# Reading a nanobody interface one edit at a time

Our target was the FCP1 homology domain of the ubiquitin-like domain-containing CTD phosphatase from Arabidopsis thaliana.

Target sequence: CRQGKKLLVLDIDYTLFDHRSTAENPLQLMRPYLHEFLTAAYAEYDIMIWSATSMKWVELKMTELGVLNNPNYKVTALLDHLAMITVQSDTRGIFDCKPLGLIWALLPEFYNPGNTIMFDDLRRNFVMNPQNGLTIKPFRKAHANRDTDQELVKLTQYLLTI

Starting nanobody, numbered sequentially along the chain: EVQLVESGGGLVQAGGSLRLFCAASGFTVSDVAISWLRQAPGKRREWVALITLIGNTFYADSVKDRFTISRDNAKNTVSLQMNSLKPEDTAIYFCARPPPGIVLLYSDNYAYWGQGTQVTVSS

Folding the sequences together gives this model.
């Protein structure tokens, strides 16, 4: 954790990586400009990865994509499905979500609602903190879309203006 | 039920080596990330090293290339090999694990800690 930095919390599946397509090289399923995006964000943000999958899957995927060992930025934390909570919604029934309050309670000297943003392709994941979440266009069909997807470039510009 | 017990500390001359052990009970060491932390007299506790679920290792800059964290799944232990010890390494060393669902990299914020083992490096 770096004093004075904001916090960026990122989903993996359909946000940074297409988990439904197949490829012999997993880098072919990585969203374009991922490392450029994280490098640029790291200048002003600490980075956390929060996925609804298991911690072993999270760590394996982040290692395979070169995120955990990248020389240009550091990842502050990995969170998995065990950090999620189950909520009941009048309109959506029962589902799991990613409560940013867990992070704020754990690291209150660094992060708070005023300096935290979450990117996730599923809006329901930030239902407990709707003002801190941004719904990301899902990165699907990587083999068809990777040559034209520019979403992380746009999100980089967004992070640098807010 | 979750317990962490450190051992292997002692007095050693500068330039020497020690190996610390962290014995875990109530959980399997390969299911969670385990860290070593240290606290020198009059200073804040600082993070030293981490071994992750799949065996990735991370080190504080102050100990990189001198300390090695490793895991023995058969004995349910994590160890810290400390080489080229300096008087500045004098501290109580703790092993620790995070709360469920999170792995903190480069952080001293942990949910479960051992009682610690003293390491004293004489000049």
């Amino acid at each position: 954790c770096r004093q004075g930095k904001k916090l960026l919390v990122l989903d993996i599946d359909y946000t940074l990586f297409d988990h439904r397509s197949t490829a012999e090289n997993p880098l072919q399923l990585m969203r374009p400009y991922l490392h450029e995006f994280l490098t640029a964000a790291y200048a002003e943000y600490d980075i956390m990865i929060w996925s609804a999958t298991s911690m072993k899957w999270v760590e394996l995927k982040m290692t395979e994509l070169g995120v955990l060992n990248n020389p240009n930025y550091k990842v502050t934390a990995l969170l998995d499905h065990l950090a999620m909570i189950t909520v009941q919604s009048d309109t959506r029934g029962i589902f799991d979500c990613k409560p940013l309050g867990l992070i704020w309670a754990l690291l209150p000297e660094f992060y708070n609602p005023g300096n935290t943003i979450m990117f996730d392709d599923l809006r329901r994941n930030f239902v407990m903190n709707p003002q801190n979440g941004l719904t990301i266009k899902p990165f699907r069909k990587a083999h068809a879309n990777r040559d034209t997807d520019q979403e992380l470039v746009k999100l980089t510009q967004y992070l640098l203006t807010i | 039920e979750v317990q962490l017990v450190e051992s292997g500390g002692g007095l050693v001359q500068a330039g020497g080596s020690l190996r610390l052990f962290c014995a875990a009970s109530g959980f399997t060491v390969s299911d969670v990330a385990i860290s070593w932390l240290r606290q020198a007299p009059g200073k804040r506790r600082e993070w030293v090293a981490l071994i992750t679920l799949i065996g990735n290792t991370f080190y504080a800059d102050s100990v990189k290339d001198r300390f090695t964290i490793s895991r023995d799944n058969a004995k349910n232990t994590v160890s810290l090999q400390m080489n080229s010890l300096k008087p500045e390494d004098t501290a109580i060393y703790f092993c620790a694990r995070p709360p469920p669902g999170i792995v903190l990299l480069y952080s001293d914020n942990y949910a479960y800690w051992g009682q610690g083992t003293q390491v004293t490096v004489s000049s």

All the structures and binding effects we will go through were predicted by computation, and none was measured.

## Step 1: N56H

We began in the binder's CDR2 loop with N56H, and computed binding stayed about level. Asparagine had hydrogen-bonded to E59 and T63 on a target helix. Histidine gave up the E59 bond but kept the other and rested against T63, which, together with shifts elsewhere, apparently made an even trade. The starting design remained the parent sequence.

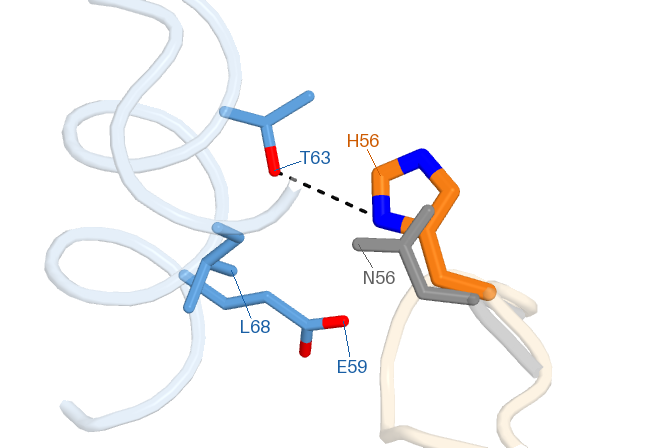
N56H, with the old side chain in gray, the new one in orange, and target E59, T63 and L68 in blue. Each close-up shows one of several predicted models, with close polar atoms joined by dashes; the text goes by what most predictions agree on, which may be fewer bonds.

## Step 2: I54L

With I54L, also in CDR2, computed binding went up. Isoleucine had touched only target E59, to which its backbone also hydrogen-bonded. Leucine preserved both interactions and reached K56 and L60 on the same helix. It branches one carbon farther from the backbone, and that shape may have suited the surface better. This variant became the parent sequence.

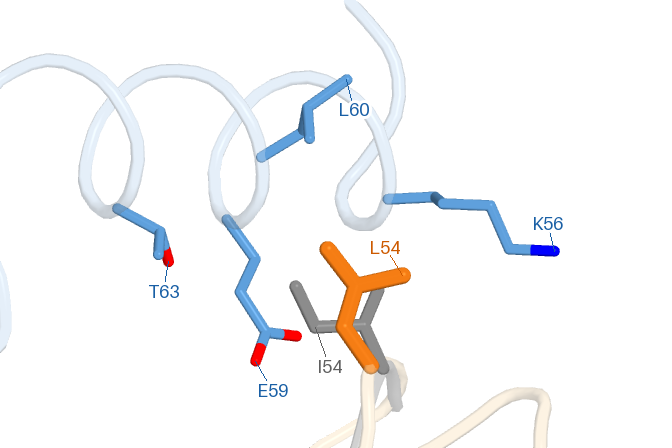
I54L beside target K56, E59, L60 and T63.

## Step 3: I102L

The same swap in CDR3, I102L, was predicted to be harmless but brought no gain. Isoleucine had lain against A77 and L79 on a target strand, whereas leucine touched target L79 and L106. One hydrophobic contact seems to have stood in for another, and the edit was left behind.

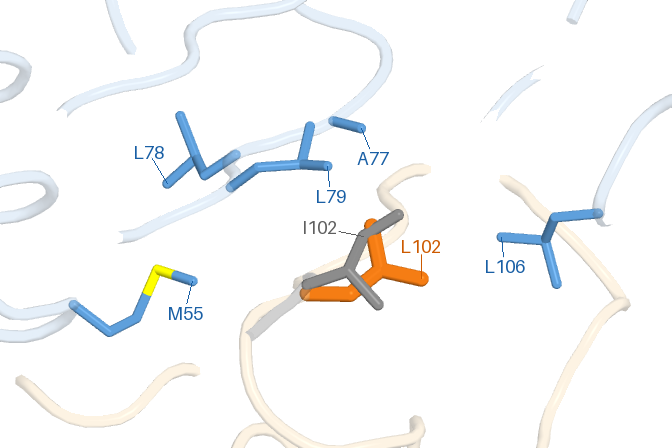
I102L among target A77, L78, L79 and L106.

## Step 4: L105I

L105I, farther along CDR3, was slightly superior by the score and was carried forward. The backbone hydrogen bond with target T76 survived, while the side chain lost its contact with V75. Elsewhere, binder N56 met target L68, and binder L54 left target K56. These exchanges offered no clear reason for the small gain.

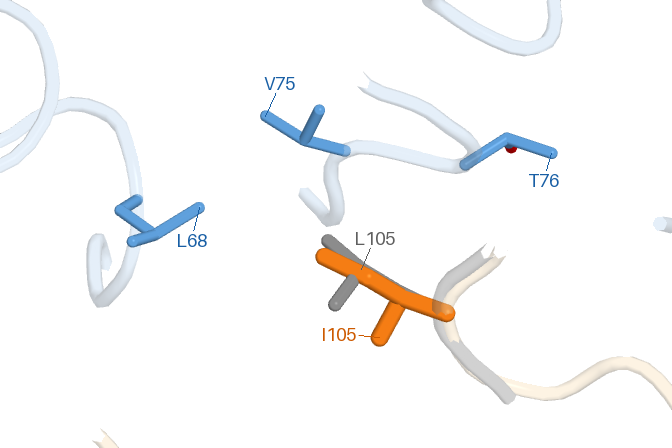
L105I near target L68, V75 and T76.

## Step 5: G101L

Computed binding went down with G101L. This CDR3 glycine had formed a backbone-to-backbone hydrogen bond with target D80. Leucine lost that bond and leaned on target L82 and A83 instead. Glycine can adopt conformations that are difficult for other residues, so adding a side chain may have disturbed the backbone pairing. The parent sequence kept G101.

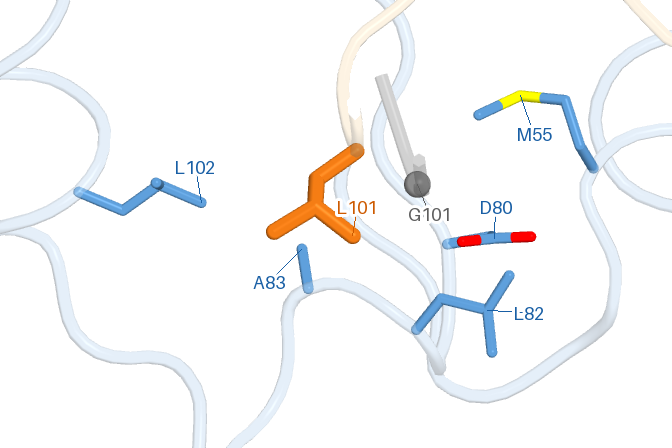
G101L with target D80, L82 and A83.

## Step 6: S107R

S107R left computed binding essentially unchanged and was not adopted. The CDR3 serine had only grazed target L107. Arginine reached across target C1 and L107 and formed a salt bridge with E109. But the binder also lost the salt bridge from D31 to target K56 and the hydrogen bond from N109 to target L106, which perhaps cancelled any benefit.

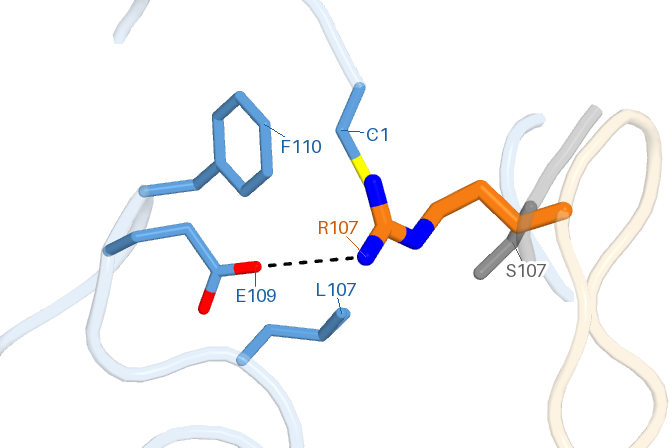
S107R alongside target C1, L107, E109 and F110.

## Step 7: L53P

Back in CDR2, L53P was predicted to be harmless. Leucine had covered target M55 and K56 and made a backbone hydrogen bond to E59. Proline, which has no backbone amide hydrogen to donate, merely brushed E59. We might have expected a penalty, and the contacts did not explain its absence. The parent sequence retained leucine.

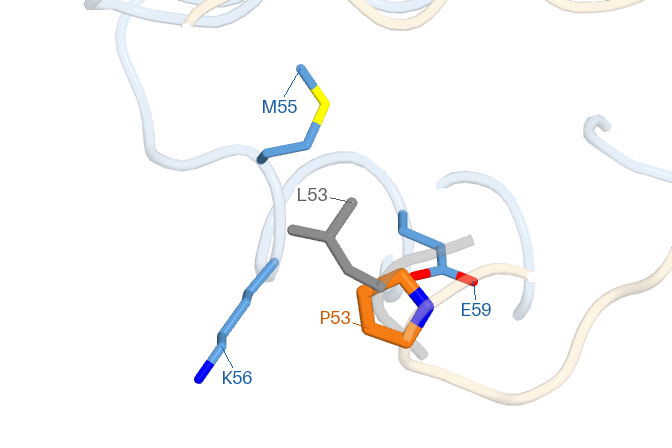
L53P next to target M55, K56 and E59.

## Step 8: G101D

G101D was inferior by the score and was dropped. Like leucine before it, aspartate touched target L82 and A83 and lost the backbone bond with D80. A hydrophobic residue and a charged one had now produced the same pattern, suggesting that the difficulty lay in having a side chain here at all.

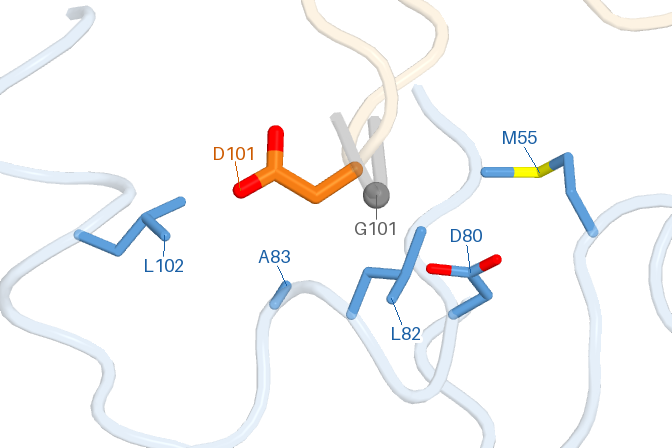
G101D with target D80, L82 and A83.

## Step 9: L54K

L54K was predicted to be harmful, so leucine stayed. Lysine maintained the backbone bond and the packing with target E59, but let go of L60. Notice that no salt bridge appeared, despite the neighboring glutamate. The binder seems to have surrendered a hydrophobic contact and received little for the added charge.

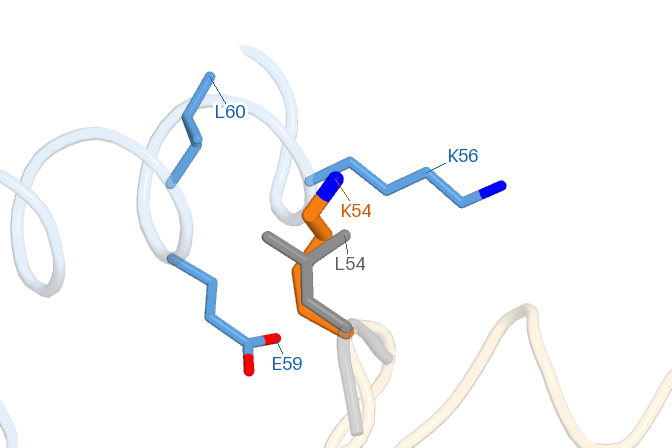
L54K beside target K56, E59 and L60.

## Step 10: V103F

With V103F in CDR3, computed binding went down. Valine had sat against target M55 while its backbone paired with L78. Phenylalanine did both and added packing on L78, but binder N56 and F58 lost touch with target L68, among other shifts. The ring may have been too bulky to fit without displacing CDR2, and the edit was discarded.

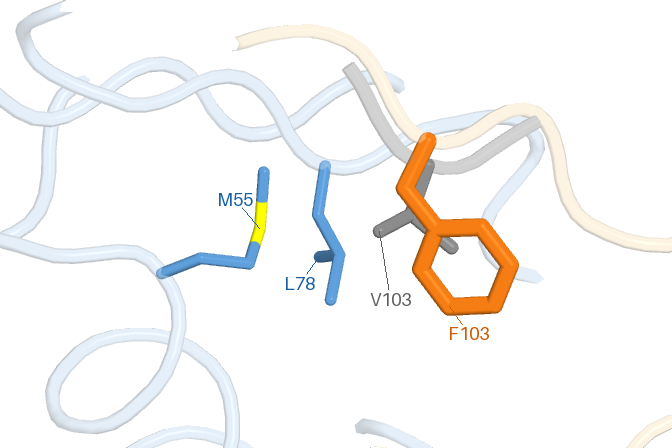
V103F near target M55 and L78.

## Step 11: L54V

L54V came out inferior by the score and was not kept. Valine still touched target E59 and L60, and even added K56. Around it, though, the binder lost the backbone bond from L53 to target E59, the D31 salt bridge and the contact between N56 and target L68. Both valine and isoleucine branch right beside the backbone, which may be why both trailed leucine.

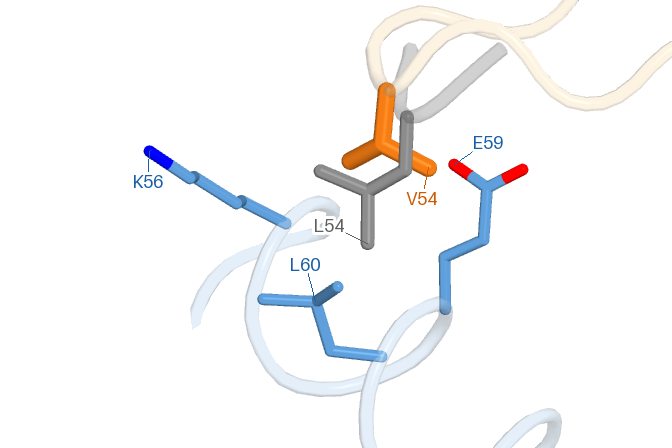
L54V beside target K56, E59 and L60.

## Step 12: S107W

Computed binding hardly moved with S107W. Where serine had skimmed target L107, tryptophan lay against C1 and F110. As with arginine, binder D31 lost its salt bridge and binder N109 its hydrogen bond. This position apparently had room for large side chains without profiting from them, and serine remained.

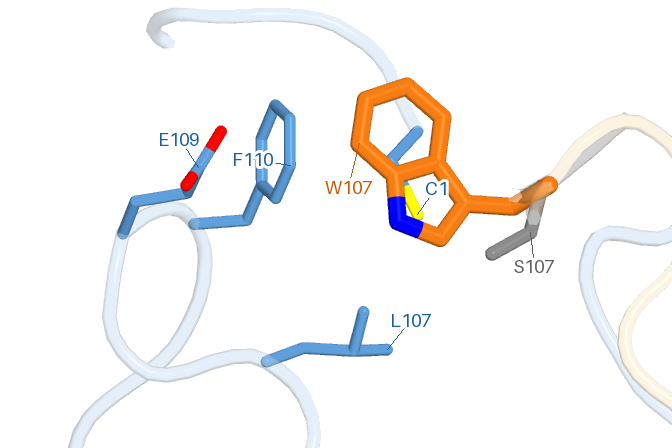
S107W alongside target C1, L107, E109 and F110.

## Step 13: F58Y

F58Y, in CDR2, was probably inferior by the score. Phenylalanine had rested on L68 and N69 in a target loop, while tyrosine made only glancing contact with them. Binder N56 also slipped off L68. The added hydroxyl may have been awkward to accommodate, and the parent sequence went on unchanged.

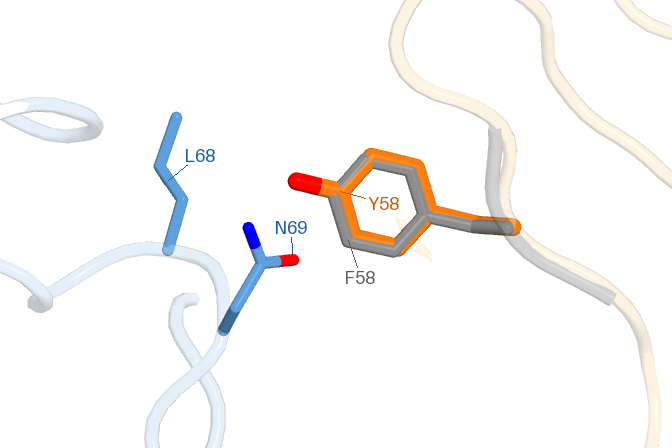
F58Y next to target L68 and N69.

## Step 14: N109R

N109R was predicted to be harmless, though not helpful, and was set aside. Arginine preserved this CDR3 position's packing on target L106 and its hydrogen bond to that residue's backbone. It added contact with target L107 and a salt bridge with E109. Meanwhile, binder N56 lost its hold on target T63 and L68, possibly offsetting the additions.

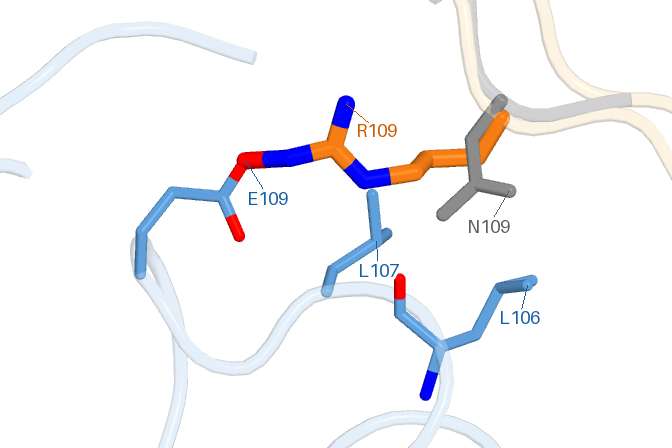
N109R with target L106, L107 and E109.

## Step 15: N56H

N56H returned on the updated parent sequence, and computed binding again held steady. Of asparagine's two hydrogen bonds, histidine this time kept the one to target E59, while packing against T63 and L68. Across both attempts, one bond plus some packing seemed about as good as two bonds. Asparagine stayed.

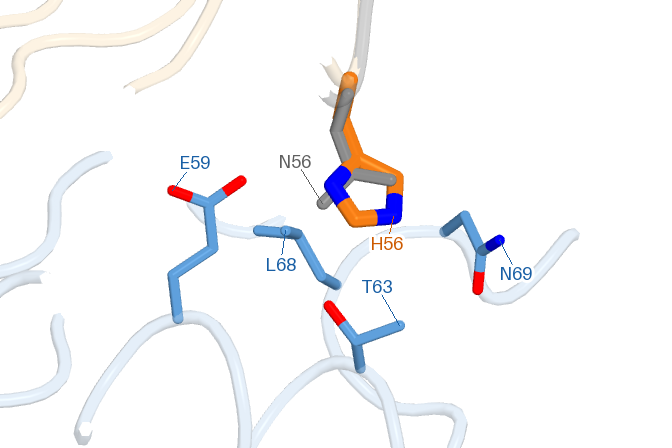
N56H among target E59, T63, L68 and N69.

## Step 16: V103L

V103L was predicted to be helpful and entered the parent sequence. Like valine, leucine touched target M55 and paired its backbone with L78. Elsewhere, binder L54 and L104 gained contacts with target K56 and L107, respectively, although the binder's D31 salt bridge and N109 hydrogen bond disappeared. Leucine plausibly filled the space better than valine without the rigid bulk of phenylalanine.

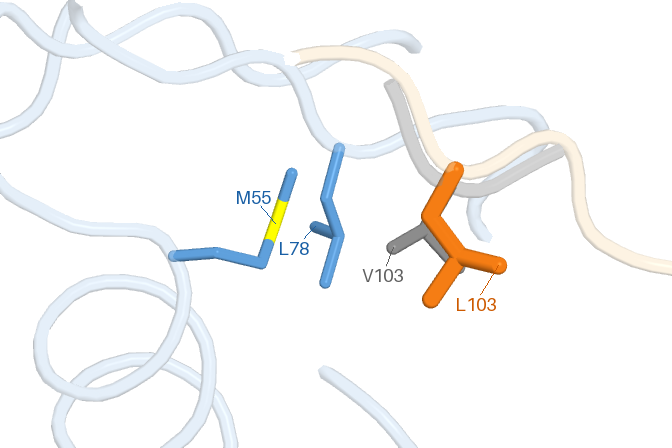
V103L near target M55 and L78.

## Step 17: T52R

Computed binding went down sharply with T52R in CDR2. Threonine had nestled against target E59 and hydrogen-bonded to it. Arginine made a salt bridge with E59 and reached L68, but its binder neighbors suffered: N56 lost its bond to E59, and L53 and L54 came away from target M55 and K56. The long side chain likely disrupted a closely fitted loop. Threonine was retained.

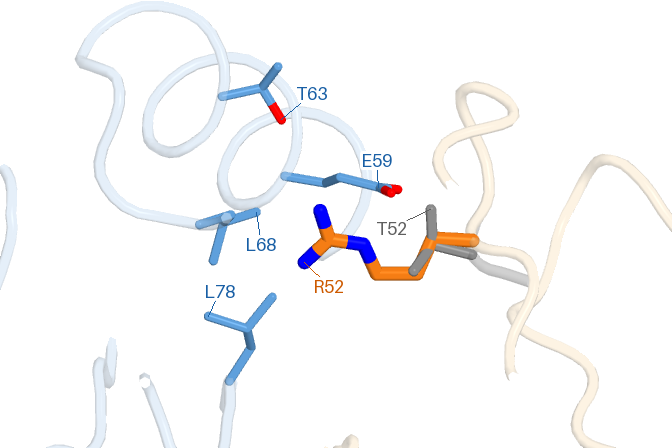
T52R among target E59, T63, L68 and L78.

## Step 18: I102L

Tried on the newer parent sequence, I102L was again about equal by the score and was not taken up. The binder's isoleucine had touched target L79, L102 and L106, of which leucine kept only L79. Binder L104 gained target A77, while binder L103 lost target M55. Why the thinner packing cost so little was unclear.

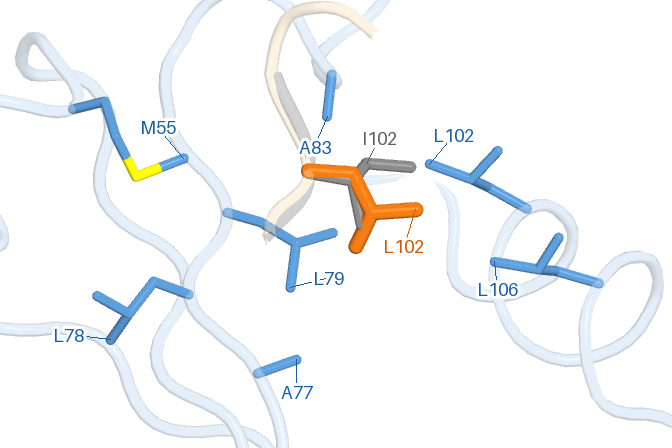
Binder edit I102L with target A77, L79, L102 and L106.

## What this target wants from a binder

The best design came from step 16 and carried I54L, V103L and L105I. It was far superior to the start by the score, and its interface was predicted with confidence.

Final sequence: EVQLVESGGGLVQAGGSLRLFCAASGFTVSDVAISWLRQAPGKRREWVALITLLGNTFYADSVKDRFTISRDNAKNTVSLQMNSLKPEDTAIYFCARPPPGILLIYSDNYAYWGQGTQVTVSS

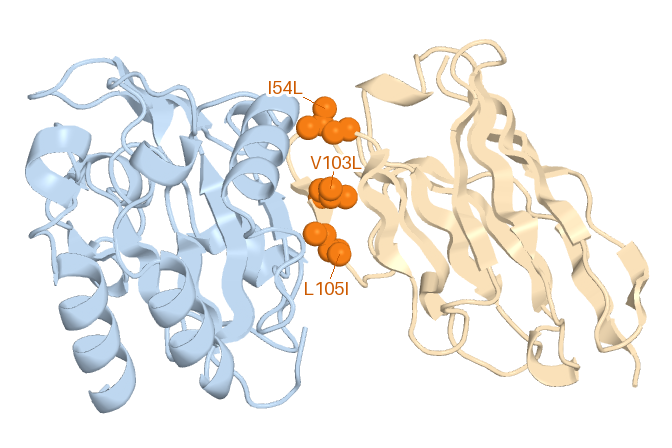
The final complex, with the target in pale blue, the binder in pale orange, and side chains that differ from the start as orange spheres.

So what should we take away? In CDR2, the predictions favored a close fit around target E59, with a small hydrogen-bonding threonine at binder position 52 and leucine at 54, ahead of isoleucine, valine or lysine. Position 56 accepted asparagine or histidine, 53 tolerated proline, and 58 probably preferred phenylalanine to tyrosine against target L68.

In CDR3, they favored backbone pairing from binder positions 101, 103 and 105 to target D80, L78 and T76. That meant glycine at 101, a medium-sized aliphatic leucine at 103 and, by a small margin, isoleucine at 105. Either isoleucine or leucine served at 102, while larger residues at 107 and 109 added contacts without raising computed binding.

The things to avoid, by these predictions, were a side chain at binder position 101, an aromatic ring at 103, and a long positive residue at 54 or, above all, 52. What the predictions rewarded was modest reshaping of hydrophobic side chains that left the backbone pairing intact.